The surface this nanobody covers is mostly β-strand, with aromatic and aliphatic side chains lying among charged ones and a few loop residues at the margins. It belongs to a cupin domain protein from Pseudomonadota, annotated as an (S)-ureidoglycine aminohydrolase. Every structure and outcome below is computed, and no affinity measurement backs any of them.

Target sequence: MSQIKIEHNPSEERLQELGVSGWEIWEKEVSKFPIDFDETECAYVLDGEILVTPAGGEPVRILPGDLVVFPAGLDSQWEVVKPLRKHYSYDFPDGI

Starting nanobody: QVQLQESGGGLVQAGGSLRLSCAASGSISSSAHMTWYRQAPGKQREWVATMNLKGLKLYASSVEGRFTLSRDNAKNTVYLQMNSLKPEDTAVYYCNLMQRYTEYWGQGTQVTVSS

The two are predicted to dock like this:
Amino acid sequence: MSQIKIEHNPSEERLQELGVSGWEIWEKEVSKFPIDFDETECAYVLDGEILVTPAGGEPVRILPGDLVVFPAGLDSQWEVVKPLRKHYSYDFPDGI
Amino acid sequence: QVQLQESGGGLVQAGGSLRLSCAASGSISSSAHMTWYRQAPGKQREWVATMNLKGLKLYASSVEGRFTLSRDNAKNTVYLQMNSLKPEDTAVYYCNLMQRYTEYWGQGTQVTVSS
């Protein structure tokens, strides 16, 4: 079973080393929808709150300041609890 | 590109029913999902219901049990059956398709529920 990995409040130095400010931004209003990941995604939440539930698993709460890895093969249901703003990338350095 | 065309809106009395349609054309991914949103005058846009091509259907609590999603894959069309309509369901209903974080919007269809 693939696991969502969360690093809470990484330092600005770490975010700069990863290049987070150059990643795409996505915004989403309060809603529910599925996301099935074909590729591993790394995301950094700027604002909002989401619950992400892996298929057959328990909900994971994700908050501003979380650096998150969604592994390839993850099928999930998302609930955006507060309007979301996040960086995301499929092309990020190893070691996350 | 993806184009969406809504239809089926109108005026109905409370307790009545309407069926909205959203026809999609263009390049549609197997991972796409289609969503209905609504927006009443002076209010923020509200999520109503979402379905994907695998048969998953999700509803906002305010409409669950009254609204039902279905689809016709041959026509790339999603339907929203709205039963037991209430005045608070009055809004412009928008169809949305999302694939790979890109969203496509229809122009909306008005639903008005009179008391």

Residues are numbered sequentially along each chain, without an antibody numbering scheme. In the starting model, the binder's CDR1 and CDR2 lie over the target stretch from K32 to D36, while framework residues meet target K28, E29, S31 and K32. CDR3 reaches target W26, K28 and a site lined by I35, E41, K86 and Y88. Each variant is built on the incumbent, the best design so far, and compared with it.

The substitution S31->K, in CDR1, is predicted to stabilize the complex. The serine has no steady contact with the target, whereas the lysine lies against target D36 and D38 and forms a salt bridge with D38. A long, positively charged side chain seems well suited to this acidic patch. The variant becomes the incumbent.

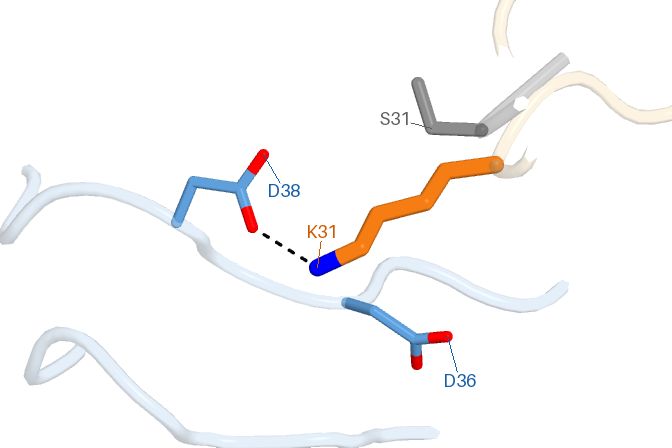
S31->K beside target D36 and D38, with the old side chain in gray, the new one in orange and target residues in blue. Throughout, dashed lines are the polar contacts of just the one model drawn; only those that persist from model to model count as bonds in the text.

Together, H33->V in CDR1, L56->Y in CDR2 and Y101->N in CDR3 are predicted to destabilize the complex greatly. V33 still touches target P34 but loses the histidine's hydrogen bond to that residue's backbone and its contact with F33. Y56 adds a hydrogen bond to target Q77. N101 keeps the tyrosine's hydrogen bonds to target E41 and K86 and adds one to Y90, but no longer packs against I35, E41 or K86. That lost packing is a plausible cause, though the three substitutions cannot be separated here. The incumbent stays.

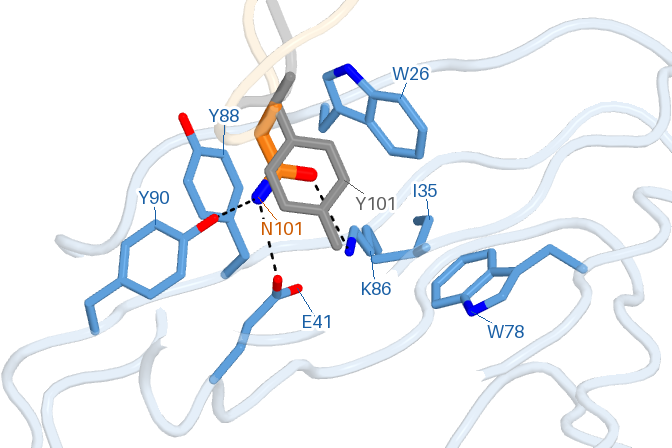
Y101->N among target W26, I35, E41, W78, K86, Y88 and Y90.

With Y101->L alone, the prediction is a much less stable complex. Leucine retains the backbone hydrogen bond to target W26 and rests against W26 and Y88, but loses I35 and the hydrogen bonds to E41 and K86. Hydrophobic bulk alone appears inadequate for a site that includes charged groups, and the tyrosine is kept.

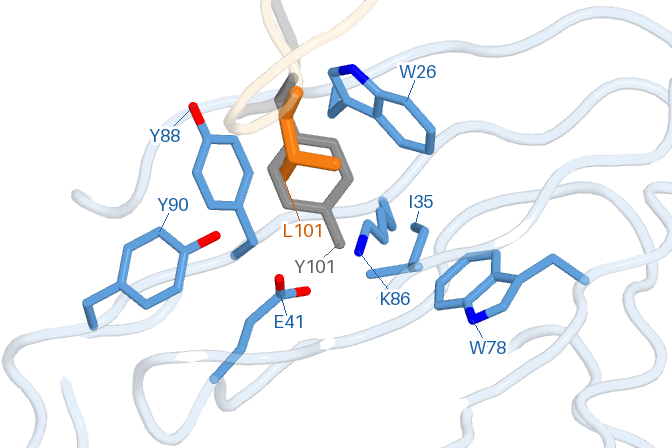
Y101->L with target W26, I35, E41, W78, K86, Y88 and Y90.

Y101->H leaves predicted stability about the same. Histidine gives up target I35, but sits against W26, E41, Y88 and Y90 and hydrogen bonds to E41, K86 and Y90. Like tyrosine, it combines a flat aromatic ring with polar atoms, which may be why it can stand in. With no clear gain, the incumbent holds.

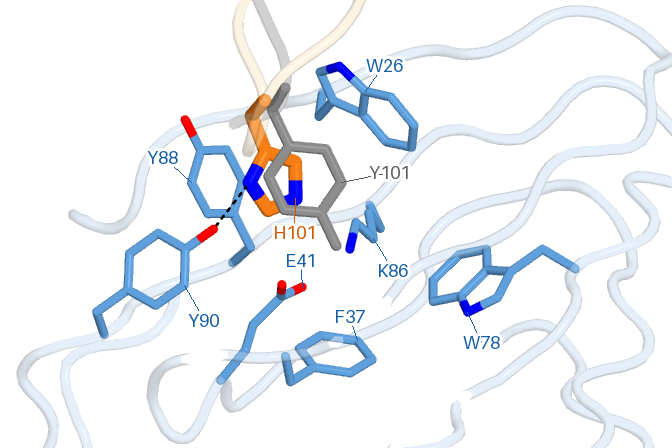
Y101->H with target W26, F37, E41, W78, K86, Y88 and Y90.

In CDR2, L53->M makes no appreciable difference to the predicted complex. Neither side chain touches the target steadily, so exchanging one hydrophobic residue for another has little to act on. L53 remains.

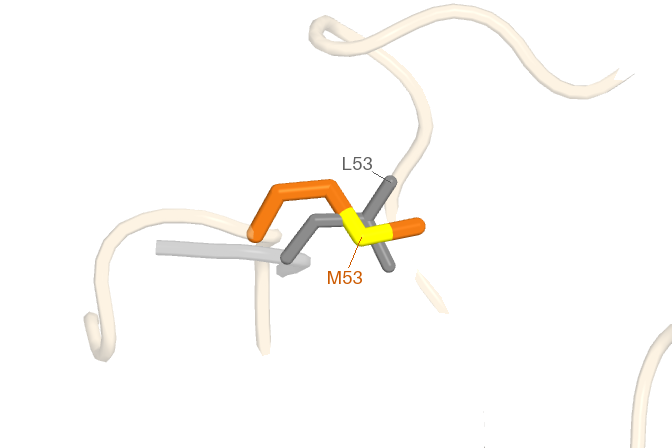
L53->M, with no target residue near enough to be drawn.

A variant combining H33->V and M34->I in CDR1 with G55->D in CDR2 is predicted to stabilize the complex. V33 again keeps only its contact with target P34, and binder N52 loosens its own contact with that proline. Positions 34 and 55 have no steady target contact before or after. The contacts do not explain the gain, and no single substitution can take the credit. All three are carried forward.

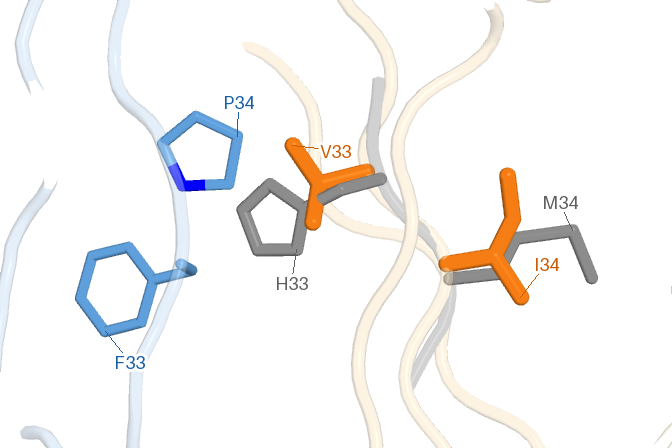
H33->V and M34->I near target F33 and P34.

K31->A, N52->G and Y101->I, made together, sharply destabilize the predicted complex. Alanine gives up the salt bridge to target D38, while position 52 only grazes P34 either way. Isoleucine at 101 retains target W26 and Y88 but loses I35, E41 and K86, much as leucine does. Binder Y37 also loses its hydrogen bond to target E29. The losses at 31 and 101 both fit the earlier single substitutions, but their shares are unknown. The variant is dropped.

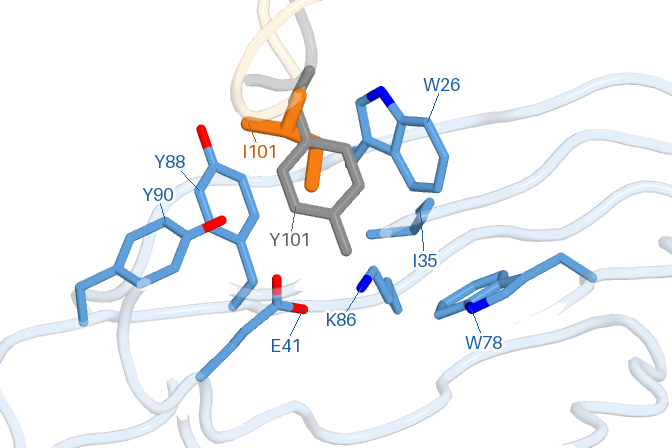
Y101->I with target W26, I35, E41, W78, K86, Y88 and Y90.

On its own, N52->D in CDR2 is predicted to make the complex more stable. Asparagine and aspartate are similar in shape, and each just brushes target P34, so the contacts offer no explanation for why the added charge helps. D52 joins the incumbent.

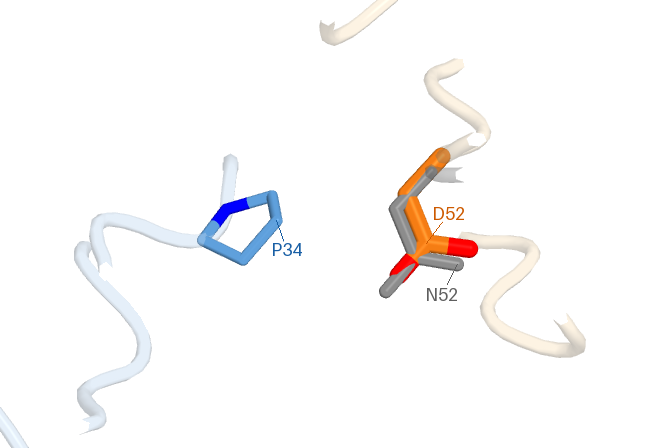
N52->D next to target P34.

A large predicted destabilization follows Y101->R. Arginine lies against target W26 and I35 and forms a salt bridge with E41, but it also brings positive charge close to K86. The Y88 contact and the backbone hydrogen bond to W26 disappear. With opposite charges in the same site, pairing with one probably comes at the cost of repelling the other. Tyrosine stays.

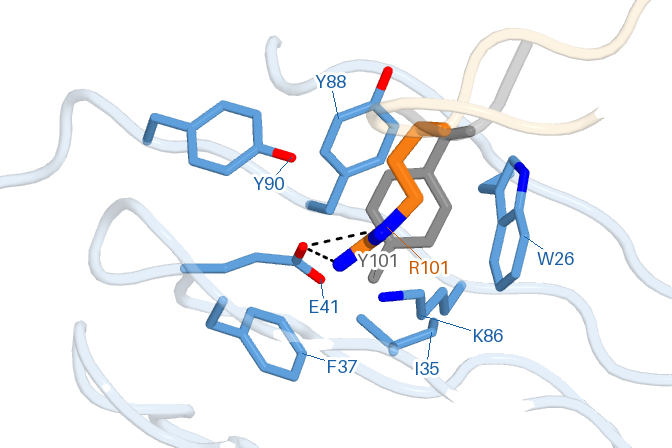
Y101->R with target W26, I35, F37, E41, K86, Y88 and Y90.

Combining K31->G with the CDR2 substitutions T50->R and L58->S is predicted to destabilize the complex severely. The variant cannot be placed on the target with confidence, so its contacts are unknown. In the incumbent, K31 pairs with target D38, T50 hydrogen bonds to the K32 backbone and touches F33, and L58 rests on K32 and Q77. Disturbing all of these at once may leave too little support, and the incumbent is retained.

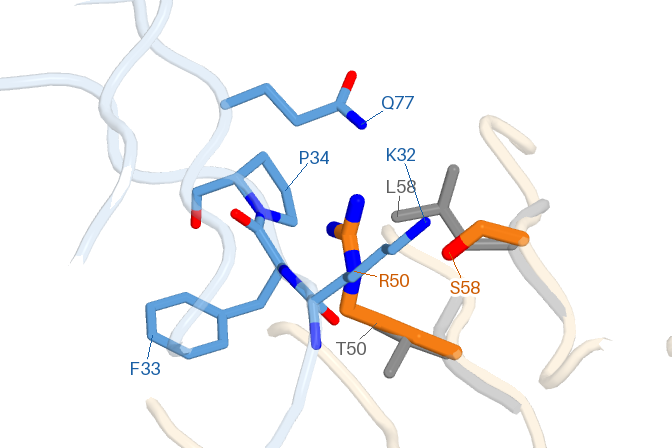
T50->R and L58->S, laid onto the earlier design's pose, with target K32, F33, P34 and Q77.

Predicted stability is essentially unchanged by R100->K in CDR3. The positive charge is conserved and neither residue holds a steady target contact, even though the position is next to binder Y101. The substitution is not adopted.

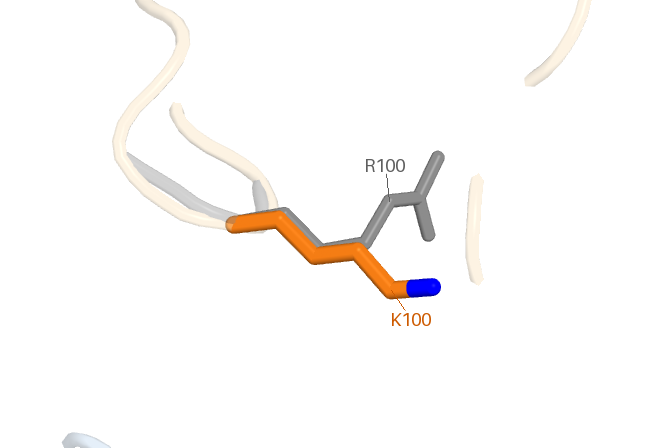
R100->K, with no target residue close enough to be shown.

E103->V, also in CDR3, is predicted to destabilize the complex. The glutamate lies against target K28 and forms a salt bridge with it, although it also sits near the like-charged E29. Valine makes no steady contact, and binder Y101 loses its packing against target K86. The salt bridge seems to be worth more than relief from the nearby repulsion, so E103 stays.

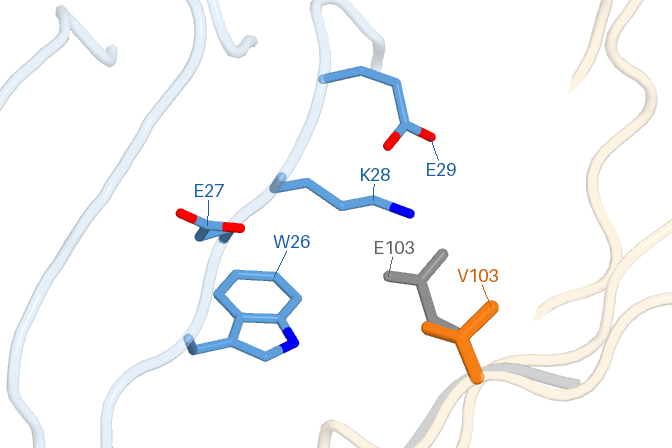
E103->V with target W26, E27, K28 and E29.

L58->Y lowers the predicted stability of the complex. Tyrosine keeps the leucine's contacts with target K32 and Q77, adds F33 and P34, and hydrogen bonds to Q77. Elsewhere, however, binder Y101 loses its backbone hydrogen bond to target W26, and binder E103 no longer packs against K28. The larger ring may shift the binder, buying contacts in CDR2 at the expense of CDR3. Leucine is kept.

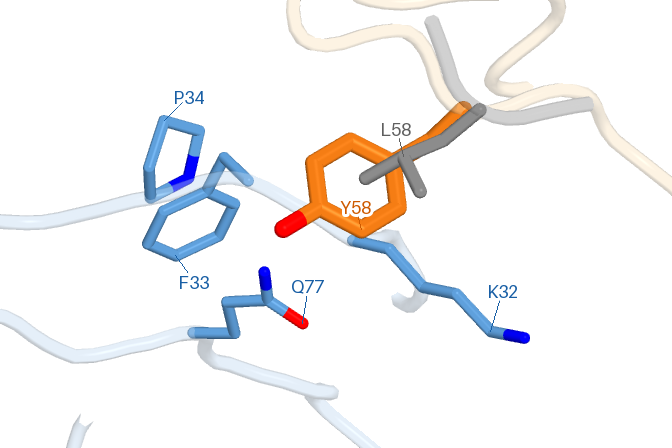
L58->Y with target K32, F33, P34 and Q77.

For Y101->D, the model predicts a far less stable complex. Of the tyrosine's partners, only target Y88 remains in contact. Aspartate is probably too short to span the site, and its negative charge is a poor match for target E41. The incumbent is unchanged.

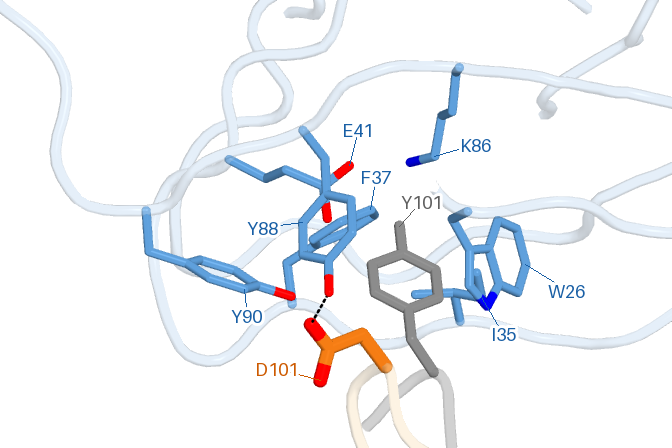
Y101->D with target W26, I35, F37, E41, K86, Y88 and Y90.

K31->R is predicted neither to stabilize nor to destabilize the complex appreciably. Arginine preserves the salt bridge to target D38 and hydrogen bonds to the D36 backbone, while binder R100 gains salt bridges to target D38 and E39. These extra contacts bring no clear benefit, which suggests that either long basic side chain serves at 31. Lysine remains.

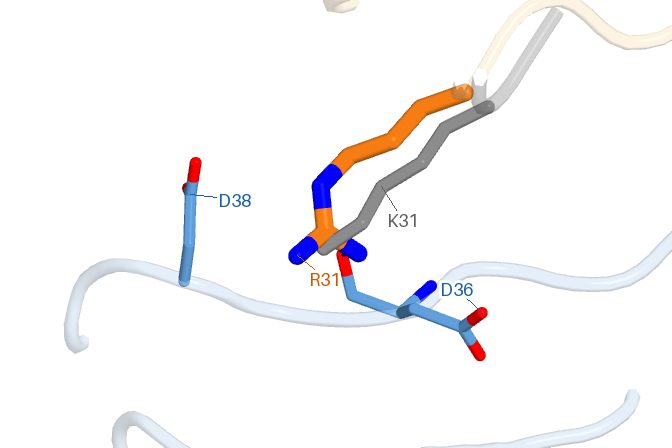
K31->R beside target D36 and D38.

The substitution T50->W is predicted to destabilize the complex. Tryptophan spreads over target K32, F33, P34 and Q77, but lacks the threonine's hydrogen bond to the K32 backbone, and binder L56 loses contact with P34. A small polar side chain appears to suit this spot better than a large ring, so T50 is retained.

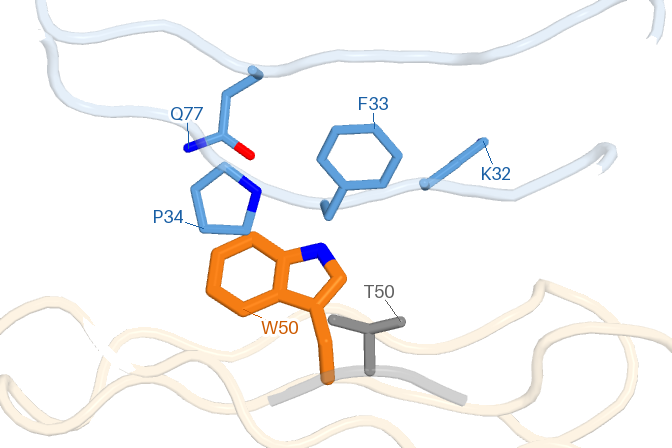
T50->W with target K32, F33, P34 and Q77.

Made together, V33->A, L56->E and L58->I are predicted to destabilize the complex substantially. A33 still touches target P34, but E56 leaves that proline and only skims Q77. I58 keeps target K32 and loses Q77. Although binder D52 now contacts P34, thinner hydrophobic cover over this patch is a likely cause, with no one substitution singled out. The variant is set aside.

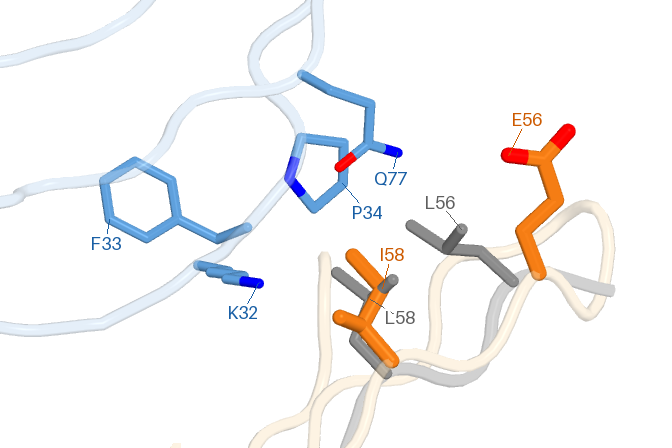
L58->I and L56->E with target K32, F33, P34 and Q77.

The best design overall carries S31->K, H33->V, M34->I, N52->D and G55->D. It is predicted to form a much more stable complex than the starting nanobody, and its interface is modelled with confidence.

Final nanobody: QVQLQESGGGLVQAGGSLRLSCAASGSISSKAVITWYRQAPGKQREWVATMDLKDLKLYASSVEGRFTLSRDNAKNTVYLQMNSLKPEDTAVYYCNLMQRYTEYWGQGTQVTVSS

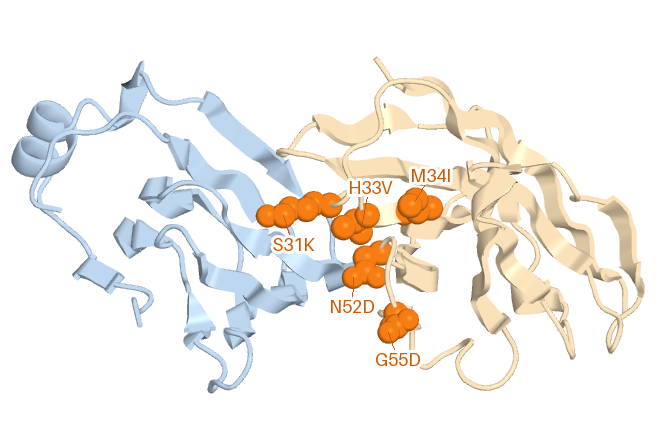
The final complex, with the target in pale blue, the binder in pale orange and side chains that differ from the start as orange spheres.

For this target, the predictions favor a polar aromatic ring at binder position 101, one that lies against target W26 and Y88 while hydrogen bonding to E41 and K86. Tyrosine and histidine both qualify, whereas the aliphatic residues, arginine and aspartate tried there are best avoided. They also favor lysine or arginine at binder 31 facing target D38, and glutamate at binder 103 facing target K28.

Along the target strand from K32 to P34, the preferred set is modest in size: binder T50 for the backbone hydrogen bond, with V33, L56 and L58 for hydrophobic cover. Large aromatics at 50 or 58 add contacts yet weaken predicted binding. Aspartate at 52 is favored, as is the group V33, I34 and D55, for reasons the contacts leave open. Binder Y37 and R45 against target E29, W47 against S31 and K32, and M98 against W26 and F33 complete the modelled interface, though no variant tests an alternative to them.